The target is a DUF6455 domain-containing protein from Rhodobacterales.

Target sequence: MPALSPDTLTIDAFEERMRLRRRMFAQCGVSVAALHAAQDLDAAARRSVETCVSCDADGSCAAWLGAGQRGETPPRFCPNRDLIASLRADGRADMPVS

Starting antibody Fv, numbered sequentially along its heavy (H:) and light (L:) chains: VH: QVQLQESGPGLVKPSETLSLTCTVSGFSISGNDWHWVRQAPGKGLEWLGVILKSGVAEYNTPFTSRLTISVDTSKNQFSLKLSSVTAADTAVYYCAREYKKYLDHWGQGTLVTVSS VL: EIVLTQSPDFQSVTPKEKVTITCRASQSIDKWLHWYQQKPDQSPKLLIKHATTLQSGIPSRFSGSGSGTDFTLTINSLEAEDAATYYCQQSFSGLLTFGQGTKLEIK

The two are predicted to dock like this:
């Protein structure tokens, strides 16, 4: 299916993309919920919603997550790659071991 | 027009640190991701790592303990340091720009020889 | 690690012939595969991006096809200047990998 804007997505399509978003962050060691709770990171976490809604790589995202790879490095096709990489490097997000 | 040029010593002794700089001209280094790739004589291309536009570096697994990639935005340069080199690190080293997930501009490459 | 296996490793070809080079990924990489040409003593040059899209300035005799795990680079009417080594590269993973290369020589 073509990429959809937030205003045109069905509820089911939107929820699926949010599940993929949460799984992507979590598989890379970043809790999206913890980002929303942090004052300096909440805006970036909210922007990641729009990034995933408009992403045309959702099939690649599902495939990457389904491959079972527990890589700490986010996939290069992901539009949230830079955000995730920065949070992992800074230790400012909810990392799995802290 | 984007141009990349590698520079650094062409000869490095075993166990020492290989250090290279890529100078970017015709484009700001900010806002892009920048890669290092090498090619041993007669062999294929080997990806070493990337410095992301955020300033975070990511490295290929065999190099995580020896490789550091950094950026100096004031000089429009990014650099590679590879410690504890052996003869297996003899290669032509390329810097490259990532655009839309592919490497669209490459430097000319510089041969680094590791020899006593 | 995503392994890209090219075939053949080497091919000696006659000008004007059609040449086909394949790249097989060890897992699905969707469309995130790119082809590069490297002539002797030169740096690599991008030919095909996102599996099928010809890079600006590249002759139309080059084309790419495939998705998922199986990809093909085609040179429809080989010219002498196409003697080079060709590499596929994936950008699906956070860690990039290249195929081992396919060397084309002119008979």
């Amino acid at each position: 299916m073509p990429a959809l804007s937030p205003d045109t997505l069905t509820i089911d399509a939107f929820e699926e993309r949010m599940r993929l978003r949460r799984r992507m962050f979590a598989q890379c060691g970043v809790s999206v919920a913890a980002l929303h709770a942090a004052q300096d990171l909440d805006a970036a976490a909210r922007r990641s919603v729009e990034t995933c809604v408009s992403c045309d790589a959702d099939g690649s995202c599902a495939a990457w997550l389904g491959a079972g790879q527990r890589g700490e490095t986010p996939p290069r096709f992901c539009p949230n790659r830079d955000l995730i990489a920065s949070l992992r490097a800074d230790g400012r997000a909810d990392m799995p071991v802290s | 027009q984007v141009q990349l040029q590698e520079s650094g010593p062409g000869l490095v002794k075993p166990s020492e640190t290989l250090s290279l700089t890529c100078t970017v001209s015709g484009f700001s280094i900010s806002g892009n991701d920048w890669h290092w790739v090498r090619q041993a004589p007669g062999k294929g291309l080997e990806w070493l790592g990337v410095i992301l536009k955020s300033g975070v570096a990511e490295y290929n697994t065999p190099f995580t303990s020896r490789l550091t990639i950094s950026v100096d935005t004031s000089k429009n340069q990014f650099s590679l340091k590879l410690s504890s080199v052996t003869a297996a690190d003899t290669a032509v080293y390329y810097c490259a720009r990532e655009y839309k997930k592919y490497l669209d501009h490459w430097g000319q490459g510089t041969l680094v020889t590791v020899s006593s | 690690e995503i392994v890209l296996t090219q075939s053949p490793d080497f091919q000696s070809v006659t000008p004007k012939e059609k040449v086909t080079i394949t790249c097989r990924a060890s897992q699905s990489i969707d469309k995130w595969l790119h082809w590069y040409q490297q002539k002797p003593d030169q740096s690599p040059k991008l030919l095909i991006k996102h599996a099928t899209t010809l890079q600006s300035g590249i002759p139309s005799r080059f084309s790419g096809s495939g998705s998922g795990t199986d990809f093909t680079l085609t040179i429809n009417s080989l010219e002498a200047e196409d003697a080079a080594t060709y590499y596929c590269q994936q950008s699906f993973s956070g860690l990039l990998t290249f195929g081992q290369g396919t060397k084309l020589e002119i008979k």

All structures and binding effects here are computed rather than measured, so they may be mistaken.

What happens with H:L52→Q, H:V56→L and L:G94→V? In the starting parent, H:L52 rests on target R81, H:V56 covers target A85 and A89, and L:G94 grazes target T73 to R76 and R81.

Result: Predicted affinity falls sharply, and the parent stays. The model cannot place this design reliably, so its new contacts are unknown. Valine may crowd the target loop where glycine fits, but any of the swaps could be responsible.

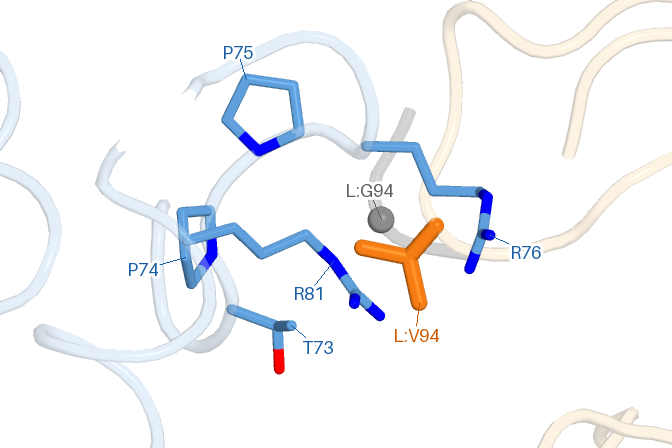
L:G94→V is shown with the old residue in gray, the new side chain in orange, and target T73 to R76 and R81 in blue. Each close-up shows one of several predicted models, with close polar atoms joined by dashes; some don't hold up in repeat predictions, and the text doesn't count them.

How do H:D33→N, L:S91→R and L:S93→E fare? H:D33 forms a salt bridge with target R76 and lies near the like-charged target D82. Both serines brush R76.

Result: The predicted loss is large, and no dependable binding pose emerges. Removing an acid and adding an arginine near target R76 plausibly makes its surroundings too positive. The swaps are dropped.

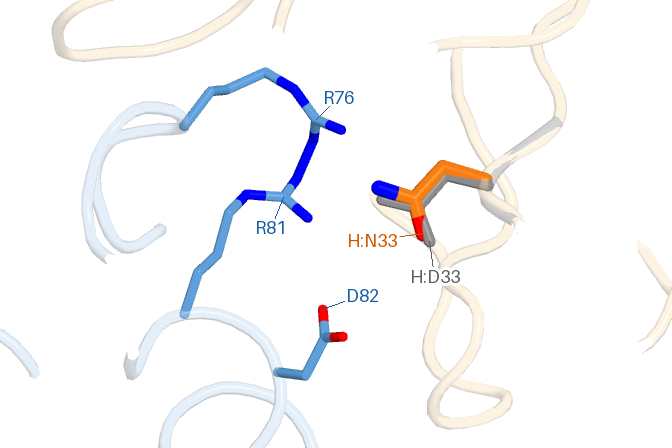
H:D33→N is overlaid on the parent's pose beside target R76, R81 and D82.

What does H:K101→N do on its own? This CDR-H3 lysine hydrogen-bonds to the backbone of target R76 and lies against R76 and its neighbour F77.

Result: Predicted affinity rises, and this design becomes the parent. Asparagine keeps the backbone bond and the F77 contact. Packing against target R76 passes to L:S91, while L:F92 loses its contact with target S60. A compact, neutral side chain probably helps by preserving the bond without placing a positive charge beside arginine.

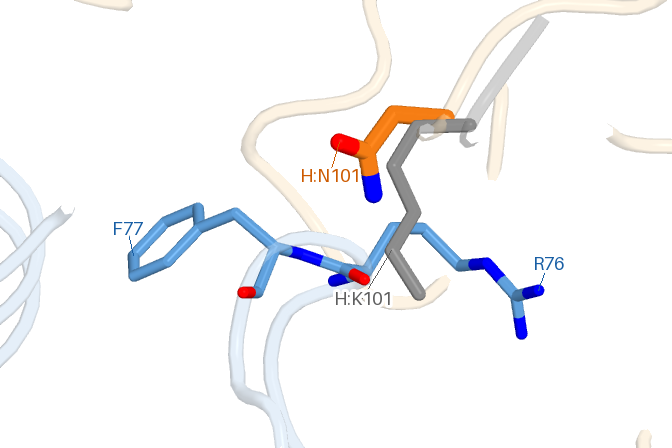
H:K101→N appears with target R76 and F77.

What follows from H:L52→I, H:E58→M and L:W32→I? In this parent, H:L52 only skims target R76, D82 and A85, and H:E58 skims target T73, P74, R76 and A85. L:W32 lies against target S60 and F77 and hydrogen-bonds to S60.

Result: The modelled interface improves, and all three swaps carry forward. H:I52 meets target D82, H:M58 spans target T73 and A85, and L:I32 keeps the tryptophan's packing without its hydrogen bond. H:S54 gains a hydrogen bond to target S86, as does the H:K100 backbone to target R81. The H:K53 salt bridge to target D82 disappears, along with the H:N101 bond and L:S91 packing at target R76. A closer nonpolar fit in CDR-H2 may outweigh these losses, though no single swap can be credited.

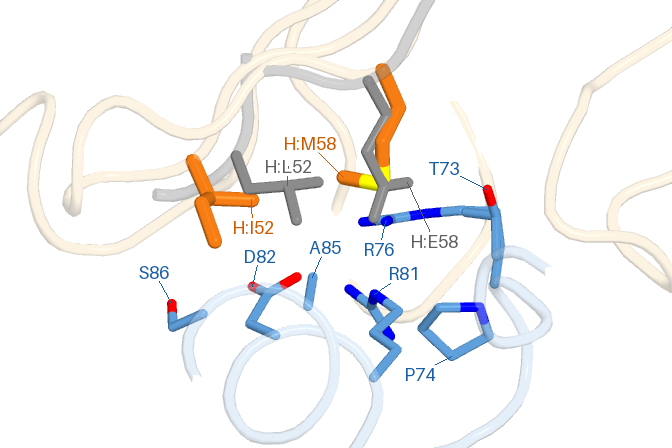
H:E58→M and H:L52→I are drawn with target residues including T73, D82 and A85.

How does the new parent respond to H:S54→Y, L:K31→L and L:I32→L? H:S54 hydrogen-bonds to target S86, L:K31 grazes target D56 and S60, and L:I32 sits against target S60 and F77.

Result: Predicted affinity decreases greatly, so the parent stands. H:Y54 touches target S86 without the hydrogen bond, L:L31 makes no lasting contact, and L:L32 keeps only target F77. A looser hold on both target serines is a likely cause.

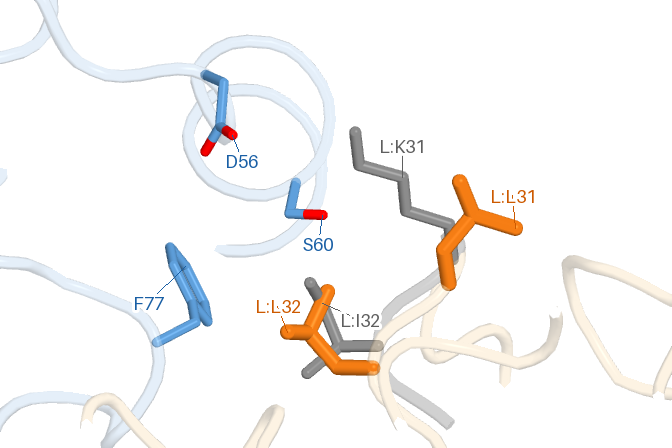
L:I32→L and L:K31→L are shown near target D56, S60 and F77.

What about H:K100→N, H:N101→V and L:I32→W? The H:K100 backbone bonds to target R81, H:N101 contacts target R76 and F77, and L:I32 contacts target S60 and F77.

Result: This is a predicted loss, and the swaps are set aside. H:V101 keeps the same neighbours, and L:W32 adds target A57 and regains its bond to target S60. However, H:N100 has no stable contact, and L:D30 and L:S93 lose their bonds to the target backbone at S60 and R76, respectively. Those bonds may matter more than the added contacts.

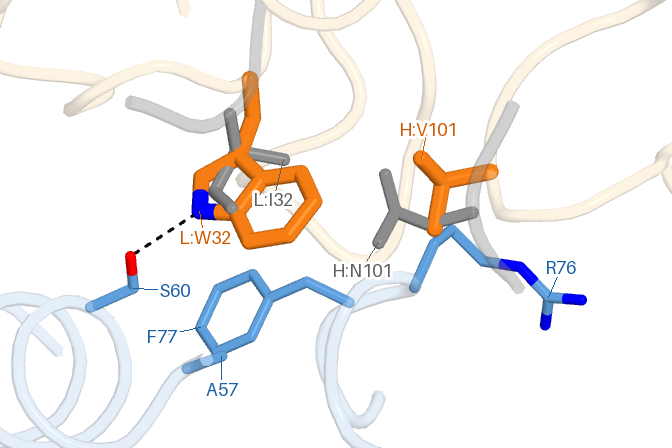
L:I32→W and H:N101→V appear with target A57, S60, R76 and F77.

What is the effect of L:S91→Y alone? This CDR-L3 serine lightly touches target R76 and F77.

Result: Predicted affinity falls steeply, leaving the parent in place. The design has no well-defined position on the target. The space beside R76 is probably too tight for an aromatic ring, so light contact need not mean spare room.

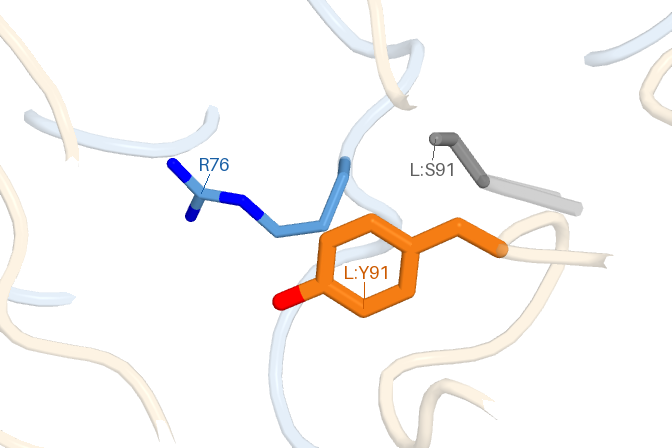
L:S91→Y is drawn next to target R76.

What comes of H:Y99→D? The tyrosine belongs to CDR-H3 but has no consistent contact with the target.

Result: Predicted affinity is essentially unchanged, and the parent is kept. Aspartate makes no lasting contact either, which likely explains the tolerance. The backbone bond between L:S93 and target R76 is lost, suggesting that this bond alone is not decisive.

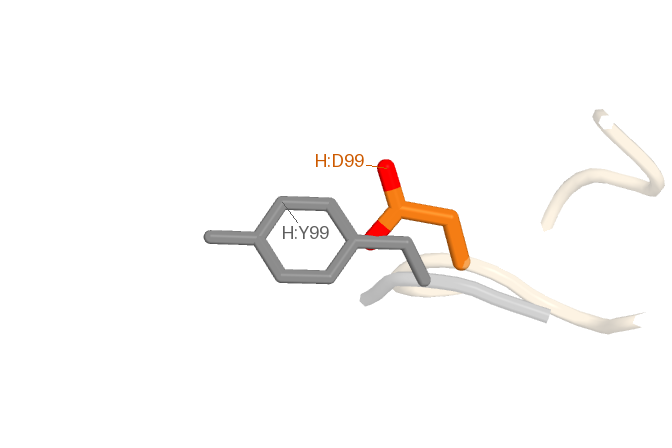
H:Y99→D is shown with no target residue near enough to draw.

How do H:M58→E, L:I32→W and L:L96→W work together? H:M58 rests on target T73 and A85, L:I32 on target S60 and F77, and L:L96 on target R76.

Result: The modelled interface deteriorates severely, and the design is discarded. Its pose is too uncertain to read. The first two swaps restore residues found in earlier parents, so crowding of target R76 by L:W96 is a reasonable suspicion, though that swap is not isolated.

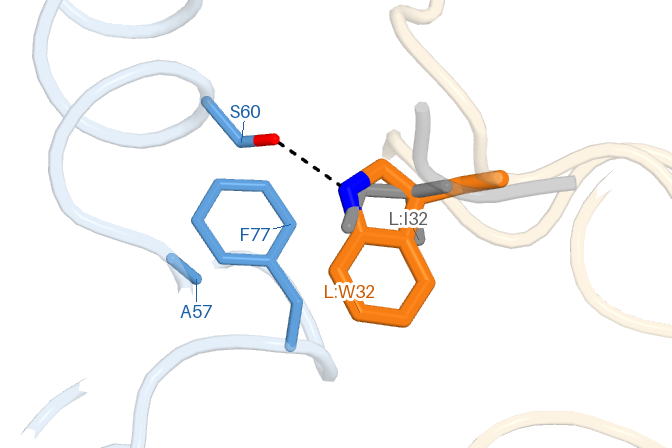
L:I32→W appears beside target A57, S60 and F77.

What does the single swap L:G94→N bring? This CDR-L3 glycine skirts the target loop from T73 to R76.

Result: It brings a large predicted loss, with no trustworthy placement, and glycine stays. The position may lack room for a side chain or need a backbone shape that glycine adopts easily. Either would also fit the earlier design with valine here.

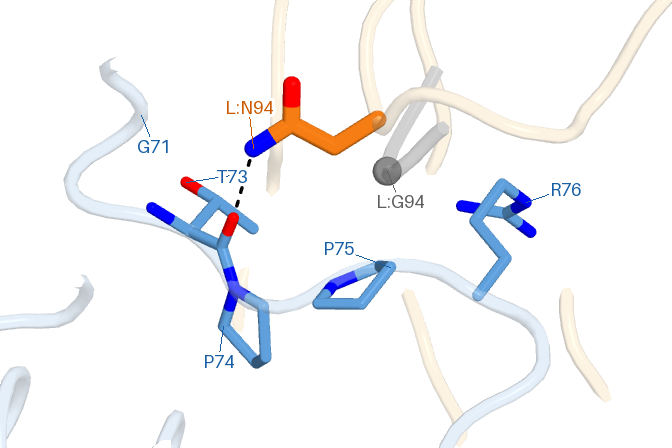
L:G94→N is shown with target G71 and T73 to R76.

What happens with H:E98→D, H:N101→D and L:F92→R? H:E98 forms salt bridges with target R76 and R81, H:N101 touches target R76 and F77, and L:F92 nestles among target S60, A63, W64 and F77.

Result: Predicted affinity decreases sharply, and the parent remains. The new contacts cannot be assigned with confidence. The shorter acid at H:98 may miss the target arginines, and arginine at L:92 would bring charge into a largely nonpolar patch.

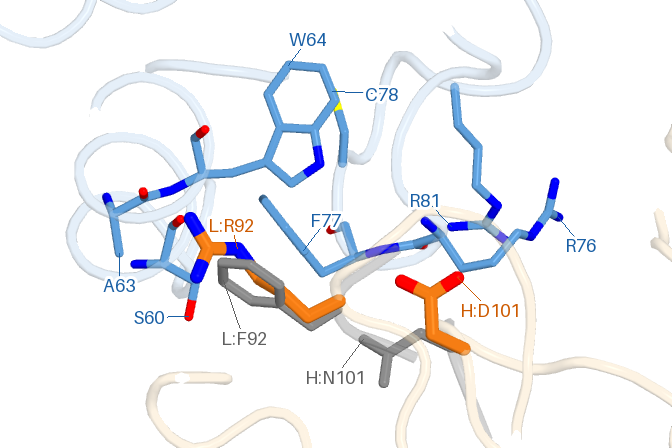
L:F92→R and H:N101→D are overlaid on the parent's pose near target residues including A63, W64, R76 and F77.

How does a design with H:S54→R, L:S91→Y and L:G94→I fare? H:S54 bonds to target S86, L:S91 brushes target R76 and F77, and L:G94 borders target T73 to R76.

Result: The predicted loss is large, and none of the swaps is kept. The model finds no convincing arrangement. L:S91→Y causes a large loss by itself and could be enough here, while isoleucine at L:94 may add crowding.

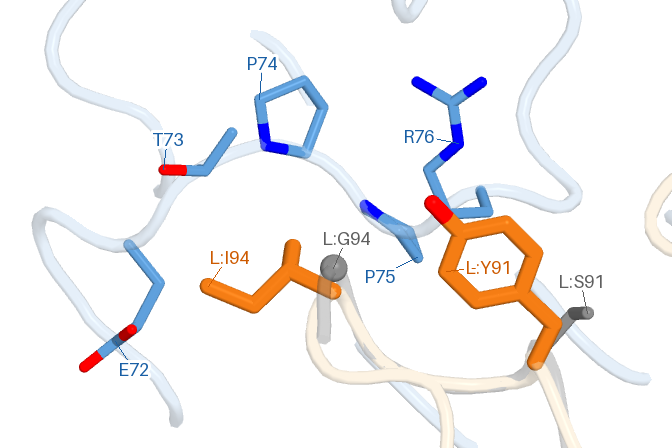
L:G94→I and L:S91→Y are drawn along target E72 to R76.

What do H:K100→W, L:D30→F and L:I32→M change? The H:K100 backbone bonds to target R81. L:D30 touches target S60 and hydrogen-bonds to its side chain and backbone, while L:I32 contacts target S60 and F77.

Result: The modelled interface deteriorates greatly, so the parent holds. H:W100 and L:M32 preserve their predecessors' contacts. L:F30 spreads over target G59, S60 and A63 but loses the hydrogen bonds. That trade is the most visible explanation, although the other swaps may contribute.

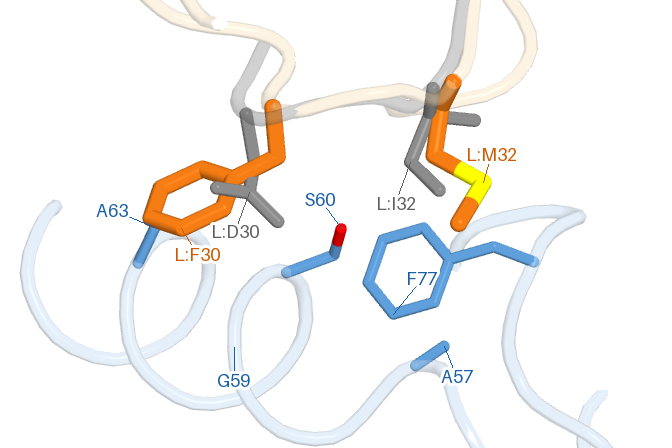
L:D30→F and L:I32→M appear with target A57, G59, S60, A63 and F77.

What follows from H:V50→I, H:S54→R and H:N101→F? H:V50 just reaches target R76, H:S54 bonds to target S86, and H:N101 lies against target R76 and F77.

Result: Predicted affinity falls far below that of the parent, which is retained. How the design would dock is unclear. Larger side chains at H:50 and H:101 may crowd target R76, and arginine may be too long to reproduce the serine's bond.

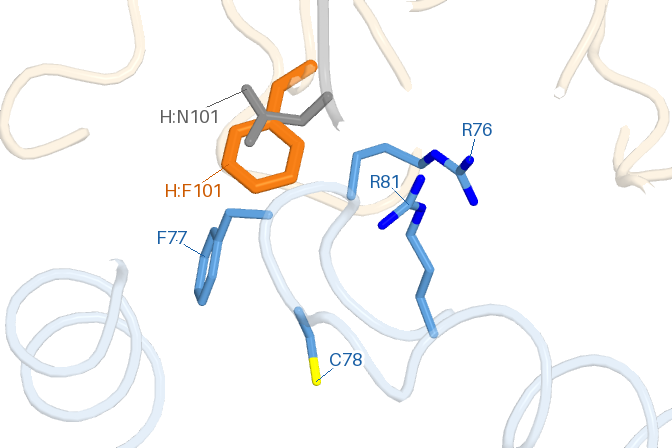
H:N101→F is shown among target R76, F77, C78 and R81.

What about H:M58→G, L:F92→Y and L:S93→T? H:M58 covers target T73 and A85, L:F92 contacts target S60, A63, W64 and F77, and L:S93 bonds backbone to backbone with target R76.

Result: A large predicted loss leaves the parent unchanged, and the modelled pose is unreliable. Glycine cannot supply methionine's packing, and even an added hydroxyl or methyl group may disturb a snug CDR-L3. These effects cannot be separated.

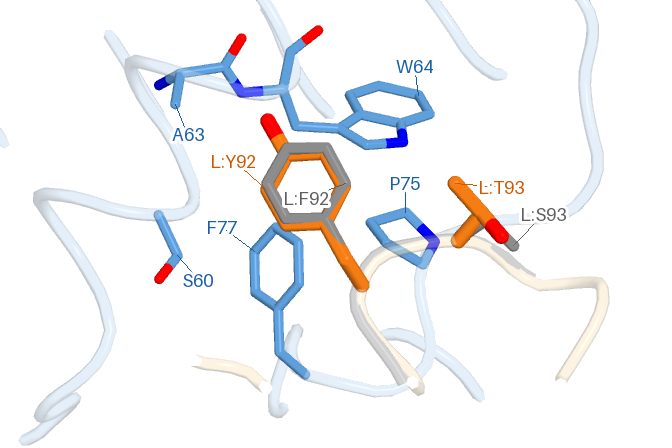
L:F92→Y and L:S93→T are overlaid on the parent's pose with target S60, A63, W64, P75 and F77.

The best design overall carries H:L52→I, H:E58→M, H:K101→N and L:W32→I. It shows a large predicted gain over the start, with moderate confidence in its modelled interface.

Its sequence: VH: QVQLQESGPGLVKPSETLSLTCTVSGFSISGNDWHWVRQAPGKGLEWLGVIIKSGVAMYNTPFTSRLTISVDTSKNQFSLKLSSVTAADTAVYYCAREYKNYLDHWGQGTLVTVSS VL: EIVLTQSPDFQSVTPKEKVTITCRASQSIDKILHWYQQKPDQSPKLLIKHATTLQSGIPSRFSGSGSGTDFTLTINSLEAEDAATYYCQQSFSGLLTFGQGTKLEIK

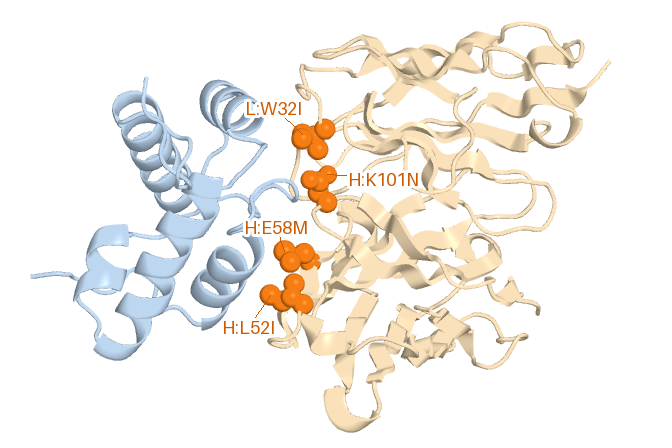
The whole final complex shows the target in pale blue, the binder in pale orange, and side chains that differ from the start as orange spheres.

What does this target want from a binder? The predictions favor acids at H:33 and H:98 to pair with target R76 and R81, and a compact, neutral asparagine at H:101 beside target R76 and F77. They favor nonpolar packing around this charged centre: L:F92 on target A63, W64 and F77, L:I32 on target S60 and F77, and L:L96 on target R76. H:I52, H:V56 and H:M58 line the target helix bearing D82, A85 and A89. Short hydrogen-bonding side chains, L:D30 and H:S54, suit target S60 and S86. Many of these preferences rest on combined swaps and are therefore tentative.

Single swaps give the clearest advice: the predictions favor asparagine over lysine at H:101, a small serine at L:91 and glycine at L:94, while H:99 tolerates aspartate. Above all, they favor avoiding extra bulk or positive charge around target R76 and the loop leading into it.